Side-chain replacements in an antibody Fv modelled against a GTP-binding protein from Pseudomonadota

The Fv covers a compact corner of the target, a GTP-binding protein from Pseudomonadota, where one helix ends, a short loop turns and the next helix begins. Alanines lie exposed there among charged and polar side chains, with the target's C-terminus at the edge. Every structure described here is a prediction, and every outcome is inferred from those predictions without any measurement.

Target sequence, possibly a single domain of the protein: MTLDPHDLTHEFPAQADKIHALKADNAHFQKLAQRYEELNKEVVQIEEGVHAADDLHLETLKKERLQLKDQIVALLAA

Starting Fv sequences: VH: EVQLQQSGPELVKPGASVKMSCKASGYTFTDSNINWVKQSHGKSLEWIGRIFPKYNLVFYNQKFKGKATLTVDKSSRTAHMELRSLTSADSALYFCVRKHLLDDELEVYWGQGTTVTVSS VL: DILLTQSPAILSVSPGERVSFSCRASQSVFDDLHWYQQRTNGSPRLVIKYANQLASGIPSRFSGSGSGTDFTLSINSVESEDIADYYCQQGVLSPYTFGGGTKLEIK

In silico complex, binder last:
Amino acid sequence: MTLDPHDLTHEFPAQADKIHALKADNAHFQKLAQRYEELNKEVVQIEEGVHAADDLHLETLKKERLQLKDQIVALLAA
Amino acid sequence: EVQLQQSGPELVKPGASVKMSCKASGYTFTDSNINWVKQSHGKSLEWIGRIFPKYNLVFYNQKFKGKATLTVDKSSRTAHMELRSLTSADSALYFCVRKHLLDDELEVYWGQGTTVTVSS
Amino acid sequence: DILLTQSPAILSVSPGERVSFSCRASQSVFDDLHWYQQRTNGSPRLVIKYANQLASGIPSRFSGSGSGTDFTLSINSVESEDIADYYCQQGVLSPYTFGGGTKLEIK
Repeated sequence: MTLDPHDLTHEFPAQADKIHALKADNAHFQKLAQRYEELNKEVVQIEEGVHAADDLHLETLKKERLQLKDQIVALLAA
Repeated sequence: EVQLQQSGPELVKPGASVKMSCKASGYTFTDSNINWVKQSHGKSLEWIGRIFPKYNLVFYNQKFKGKATLTVDKSSRTAHMELRSLTSADSALYFCVRKHLLDDELEVYWGQGTTVTVSS
Repeated sequence: DILLTQSPAILSVSPGERVSFSCRASQSVFDDLHWYQQRTNGSPRLVIKYANQLASGIPSRFSGSGSGTDFTLSINSVESEDIADYYCQQGVLSPYTFGGGTKLEIK
């Protein structure tokens, strides 16, 4: 199992407690966090050569991940 | 069974502060947010904020920052809300609300409410 | 802030009729829209969660639909116990705003 450098708490270490509190009653946040972590694992597996993907597919996954990160940042700021 | 028991009605003068309580039972107090909701005389509902007891972590509606202060006492499983600098606009019914999401199941329990009347 | 607009302000129907409550959001709340019932002198009670899921203990005559910005609560055969105020609330973005409410009256 490769270490996931884009895990949500690794991206926002100072806000780990807030992430836990939001996951406790915000289903939208919970879904965003789950999808972000899934995309992050897939991107890491492609970049480490565990999964095959062409450059367009990888770029598409990275764009989606960035969009999710922006939405997560907005919820953490509120 | 989950229960939220709120403190009794408050009659207070303008400019004063009031602190109300919400005693929780029937669940693990530290695992759920306690939310606070204001209901004005016209029946409108406003979310004030929430506190996550495990970390004593508070999220406020910006409208109520400076007006409301949310705290918890873990040993007595009690949440508190203090309202300061009271005006007639603060006269309302105030609820505490436990919201809990587990495996995509949402459970919501409301206290009975605490009436605050601000009289001149 | 996400504004939730409920209409109409008052619904007046006879027992056994179908009734529908409208809630419109100023921006998408996805499916994170919940409906509460509040009887006179009572606390709000969750009736529909996540737009269309029946809450525990709520009679099957209640249903919900919609996503994004337009949501509907329905009661397919109104009973006298359904006399109450009904509120929608979004759970996606702080502050977690409520609609202004719709009062259900029975003729």

Binder residues carry the prefix HC (heavy chain) or LC (light chain) and are numbered sequentially along each chain, not by an antibody scheme. Residues without a prefix belong to the target. At the start, the heavy chain follows the helix from D17 to A24 and reaches loop residue D25, with which HC R50 forms a salt bridge. The light chain meets N26 and the following helix, where LC F30 lies against H28 and LC D31 pairs with K31. Each mutant is made from, and compared with, the baseline, meaning the best design so far.

The mutant HC N33->H / LC S94->D is computed to be strongly unfavorable. In the baseline, HC N33 of CDR-H1 hydrogen-bonds to D25 and the backbone of A21, while LC S94 of CDR-L3 only grazes A78. The mutant has no reliable pose, so its contacts cannot be read. A new carboxylate near the target's C-terminus might be repelled, but this mutant cannot separate the two replacements.

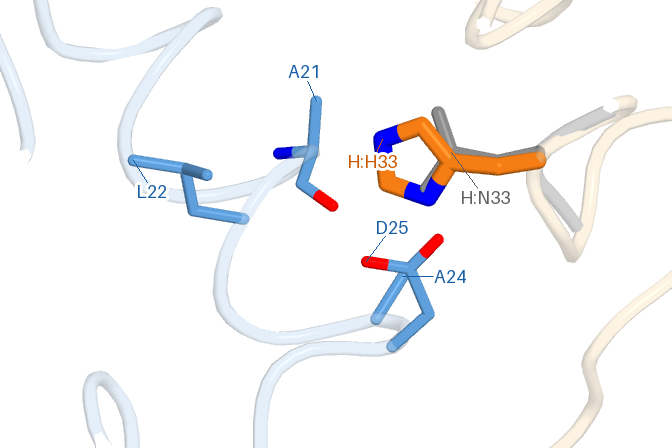
HC N33->H is laid onto the baseline pose near A21, L22, A24 and D25, with the old side chain gray, the new one orange and target residues blue. In every panel, a dashed line is a polar contact in that particular model; the description keeps to bonds found in a majority of the models.

HC N33->H / LC Y50->F / LC G91->L comes out ahead in the prediction and becomes the baseline. HC H33 gives up the hydrogen bond to D25 but keeps the one to the A21 backbone, and its ring rests on A21, A24 and D25. LC F50 covers A27 as the tyrosine did, and LC L91, like the glycine, only brushes N26. Nearby, LC Y96 gains a hydrogen bond to D25, HC R50 packs against D25, and HC L101 against N26. A closer fit around the loop plausibly explains the shared gain. Since histidine is tolerated here, suspicion for the previous result shifts toward LC S94->D.

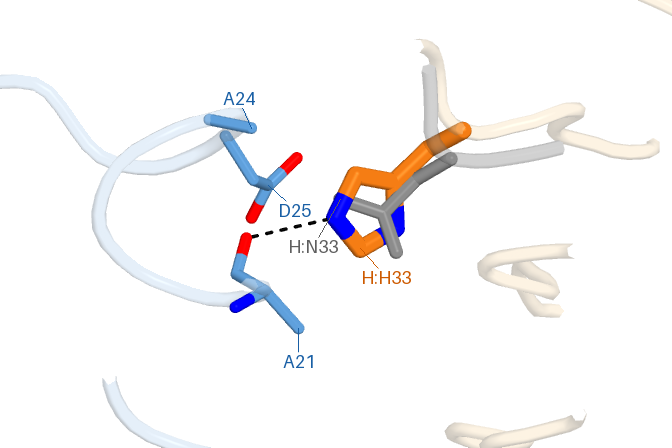
HC N33->H is shown with A21, A24 and D25.

LC F50->N / LC Y96->N is far inferior by the score, and no dependable complex is predicted. LC F50 of CDR-L2 offers a nonpolar face to A27, and LC Y96 of CDR-L3 hydrogen-bonds to D25 and N26. Asparagine can also form hydrogen bonds, but it probably lacks the reach and surface of these rings.

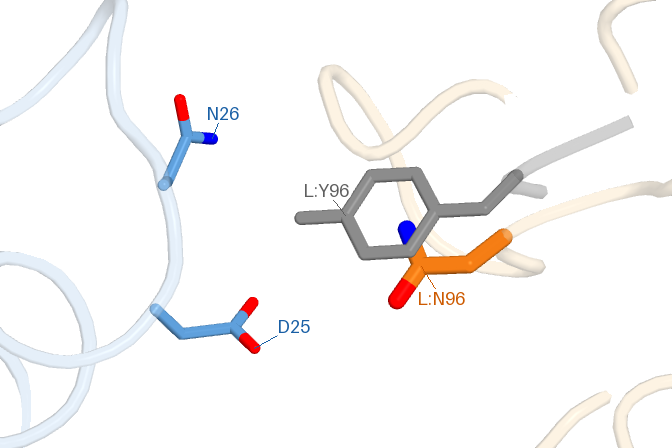
LC Y96->N is shown with D25 and N26.

With HC L57->I / HC F59->M, the prediction falls far behind and yields no trustworthy pose. In CDR-H2, HC L57 lies against D17 and K18, and HC F59 against K18 and A21. Both replacements remain hydrophobic, which suggests that shape matters along this helix: isoleucine branches closer to the backbone, and methionine trades a flat ring for a flexible chain.

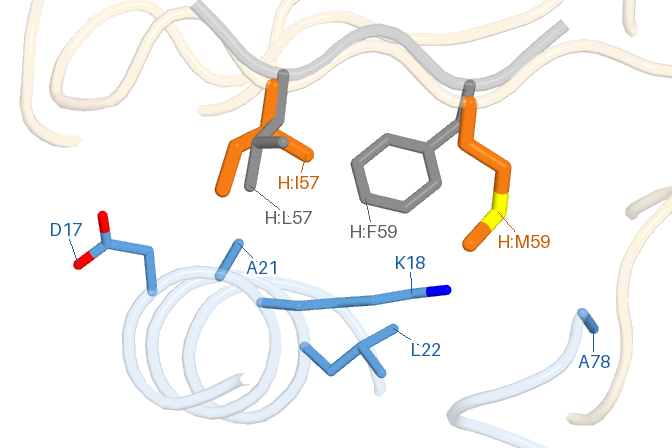
HC L57->I and HC F59->M are shown with D17, K18, A21, L22 and A78.

HC F59->I / LC D32->Y is computed to be highly unfavorable, with the placement of the Fv left uncertain. The ring covering K18 and A21 is again removed. LC D32 of CDR-L1 makes only glancing contact with N26, A27 and H28, and a tyrosine may be too bulky there. Either change could be responsible.

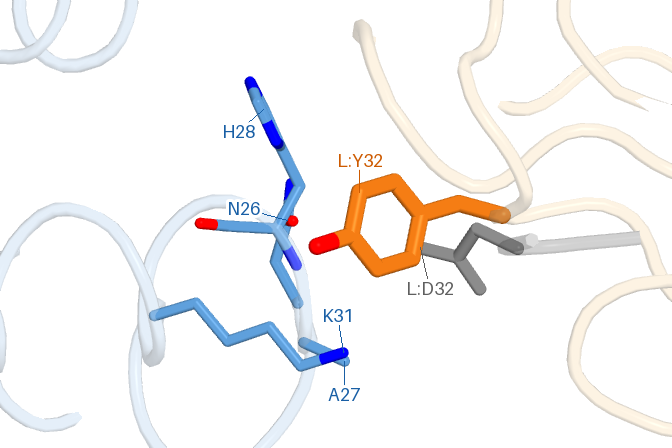
LC D32->Y is shown with N26, A27, H28 and K31.

The pair HC L57->Q / LC F50->I proves much inferior by the score and also lacks a credible pose. Glutamine puts an amide where leucine meets D17 and K18, and isoleucine replaces the flat face over A27. Lost packing at either end of the interface is a possible cause.

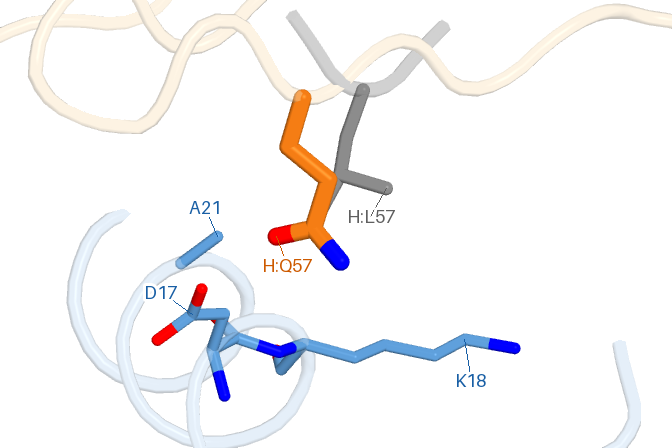
HC L57->Q is shown with D17, K18 and A21.

HC Y55->Q / LC V92->P / LC Y96->L comes out behind in the prediction. HC Y55 of CDR-H2 packs against D17 and H20 and hydrogen-bonds to H20, whereas the glutamine retains only D17, and neighboring HC K54 also loses H20. LC L96 makes no stable contact, giving up the tyrosine's bonds to D25 and N26. LC P92 preserves the valine's backbone hydrogen bond to N26 and its packing on H28, so the lost tyrosines are the likelier cause.

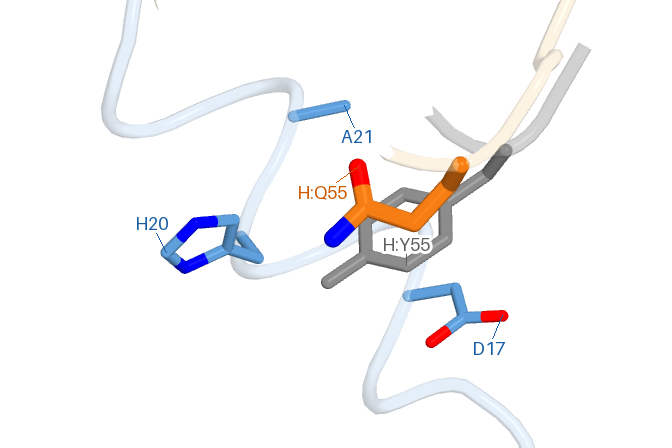
HC Y55->Q is shown with D17, H20 and A21.

The CDR-H3 mutant HC K99->T / HC H100->R is superior by the score, and both replacements are carried forward. HC K99 has no lasting target contact, while the threonine just reaches A24 and D25. HC R100 skims A24 as the histidine did. Elsewhere, HC F52 picks up contact with H20, HC L57 loses D17, and LC Y96 loses its bond to N26. These contacts do not explain the gain, which may arise within the CDR loop itself.

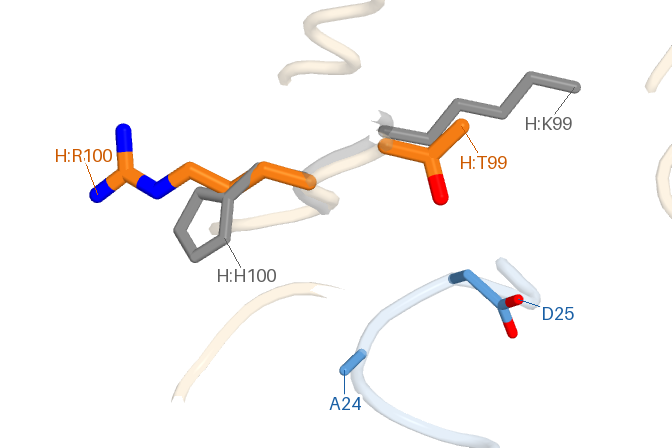
HC K99->T and HC H100->R are shown with A24 and D25.

For HC L101->S / LC D31->W / LC L93->I, the computed effect is severely unfavorable, and no pose can be trusted. HC L101 of CDR-H3 forms a backbone-to-backbone hydrogen bond with A24 and spreads across D25, N26, A27 and Q30. Serine could keep that bond but would supply little of the packing. Tryptophan cannot form the salt bridge of LC D31 with K31. LC L93 lies only marginally against L75 and A78, although its replacement cannot be cleared of blame.

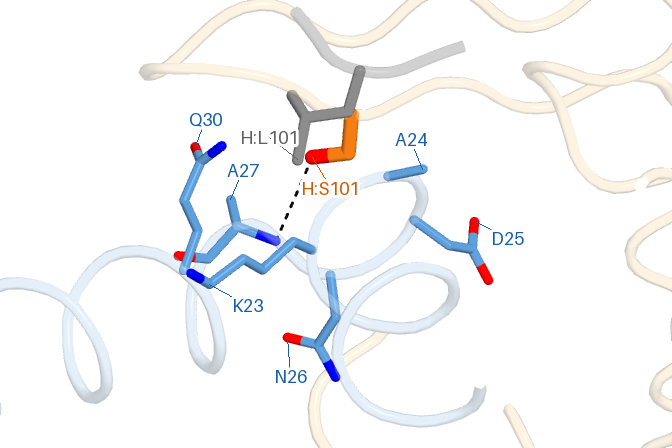
HC L101->S is shown with K23, A24, D25, N26, A27 and Q30.

HC F52->L / LC L91->N lands far behind the baseline in the prediction. HC F52 of CDR-H2 spans H20, A21 and A24, but leucine reaches only A21. HC K54 also loses H20, and HC L101 loses Q30. LC N91 turns a faint contact with the loop into a hydrogen bond to the D25 backbone, and LC V92 gains packing on H28. These additions apparently cannot offset the thinner coverage of the helix, where small alanines leave room for a broad ring.

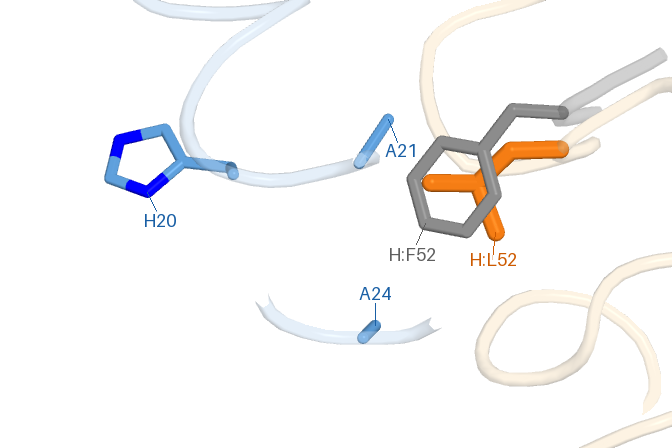
HC F52->L is shown with H20, A21 and A24.

HC D31->E / LC D32->S is computed to be favorable and is adopted as the baseline. HC D31 of CDR-H1 only grazes A24, whereas glutamate, one methylene longer, hydrogen-bonds to H20. LC S32 stays lightly against A27 and H28 and no longer touches N26. The new bond is an attractive explanation, but removing a charge beside the target's loop may also contribute.

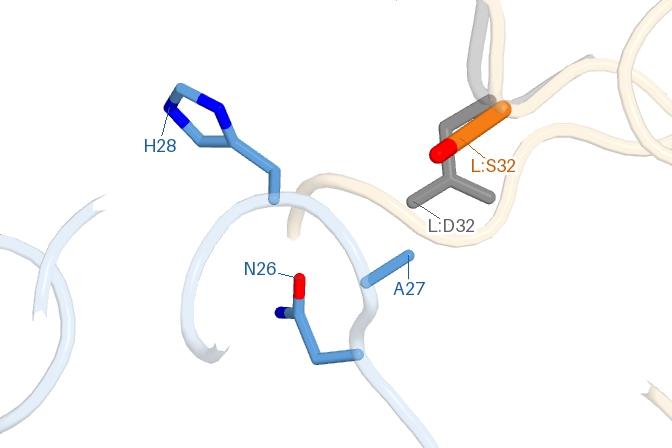
LC D32->S is shown with N26, A27 and H28.

HC K54->E / HC Y55->F / LC L91->G is inferior by the score. Glutamate scarcely reaches H20, against which the lysine packs, and it adds negative charge to a CDR that faces D17. HC F55 keeps the ring contacts with D17 and H20 but lacks the hydroxyl and loses the hydrogen bond. LC G91 trades slight contact with D25 and N26 for N26 alone. A looser hold on H20 is a reasonable, though unisolated, cause.

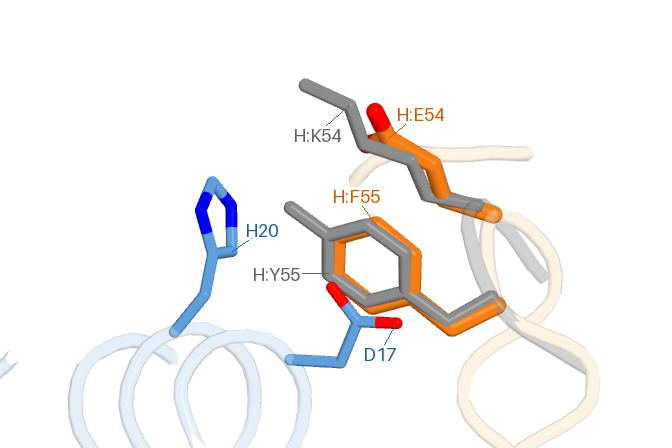
HC Y55->F and HC K54->E are shown with D17 and H20.

HC I34->M / HC E107->Y leaves the prediction essentially unchanged, and the baseline is retained. Neither position, in CDR-H1 and CDR-H3 respectively, contacts the target consistently before or after replacement. HC L101 loses its packing on N26 at no evident cost.

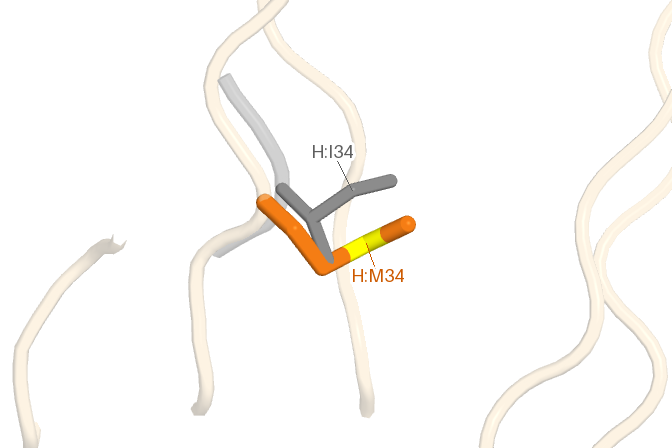
HC I34->M is shown with no target residue close enough to be drawn.

The combination HC F52->L / LC Y96->G is computed to be very unfavorable and gives no well-defined complex. It removes the ring over H20, A21 and A24 together with the tyrosine that packs against and hydrogen-bonds to D25. Both mutants carrying HC F52->L fare badly, consistent with a need for the ring, although neither tests it alone.

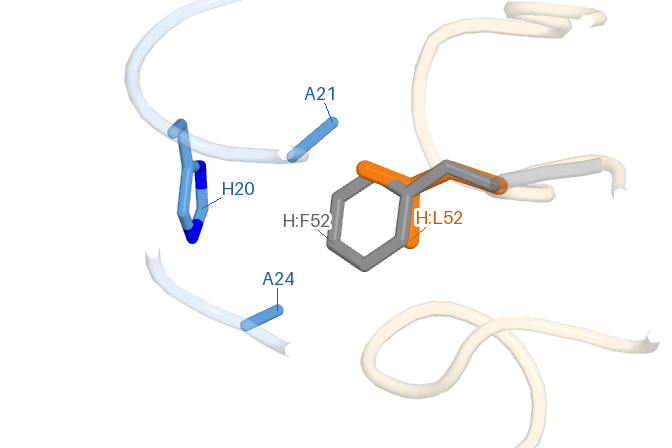
HC F52->L is laid onto the baseline pose near H20, A21 and A24.

HC L101->R / LC Y96->F comes out far behind in the prediction, without a reliable pose. Arginine places a long, charged side chain where leucine fits against D25, N26 and A27. Phenylalanine keeps the LC Y96 ring but cannot hydrogen-bond to D25. Either loss could matter, and a positive charge near D25 is evidently no guarantee of a predicted gain.

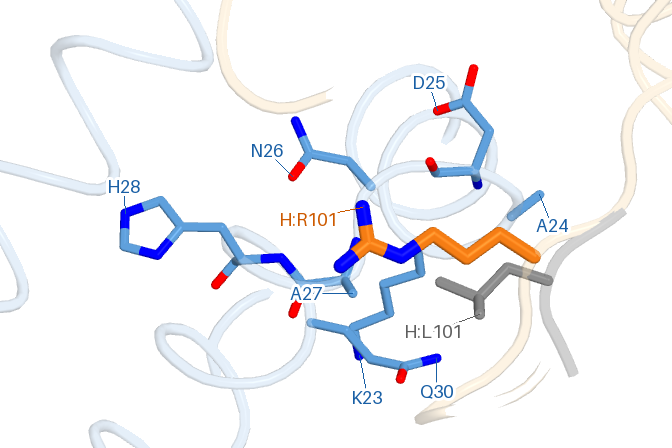
HC L101->R is laid onto the baseline pose near K23, A24, D25, N26, A27, H28 and Q30.

The best design overall carries HC D31->E / HC N33->H / HC K99->T / HC H100->R / LC D32->S / LC Y50->F / LC G91->L. It is far superior to the starting Fv by the score, and its interface is predicted with moderate confidence.

Final Fv sequences: VH: EVQLQQSGPELVKPGASVKMSCKASGYTFTESHINWVKQSHGKSLEWIGRIFPKYNLVFYNQKFKGKATLTVDKSSRTAHMELRSLTSADSALYFCVRTRLLDDELEVYWGQGTTVTVSS VL: DILLTQSPAILSVSPGERVSFSCRASQSVFDSLHWYQQRTNGSPRLVIKFANQLASGIPSRFSGSGSGTDFTLSINSVESEDIADYYCQQLVLSPYTFGGGTKLEIK

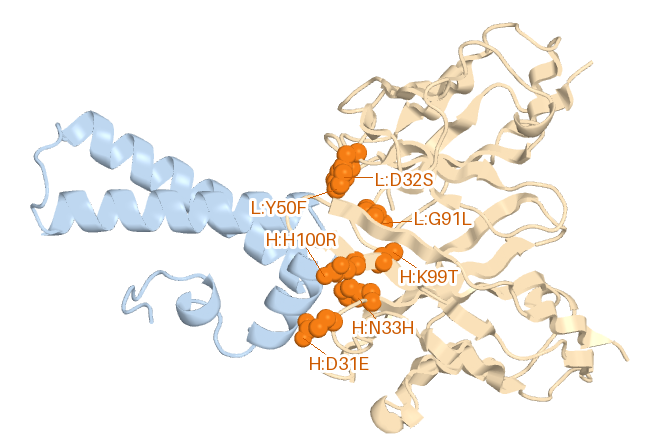
The whole final complex is shown with the target pale blue, the binder pale orange and the side chains that differ from the start as orange spheres.

Because replacements are always tested in groups, preferences at single positions remain inferences. Along the helix from D17 to A24, the predictions favor broad rings at HC F52 and HC F59, leucine at HC L57, and histidine at HC H33, which both packs and bonds to the A21 backbone. At H20 they favor hydrogen-bonding partners in HC Y55 and HC E31, with HC K54 alongside. Around D25 they favor the salt bridge from HC R50, the hydroxyl-bearing ring of LC Y96 and the nonpolar HC L101. On the following helix, the favored design keeps aromatic faces at LC F50 and LC F30 for A27 and H28, a small side chain at LC S32, and the acidic LC D31 opposite K31. The predictions argue against shrinking the rings that cover the helix from D17 to A24, removing hydroxyls that bond to the target, making HC L101 polar or charged, and, more tentatively, adding bulk at LC S32 or an acid at LC S94.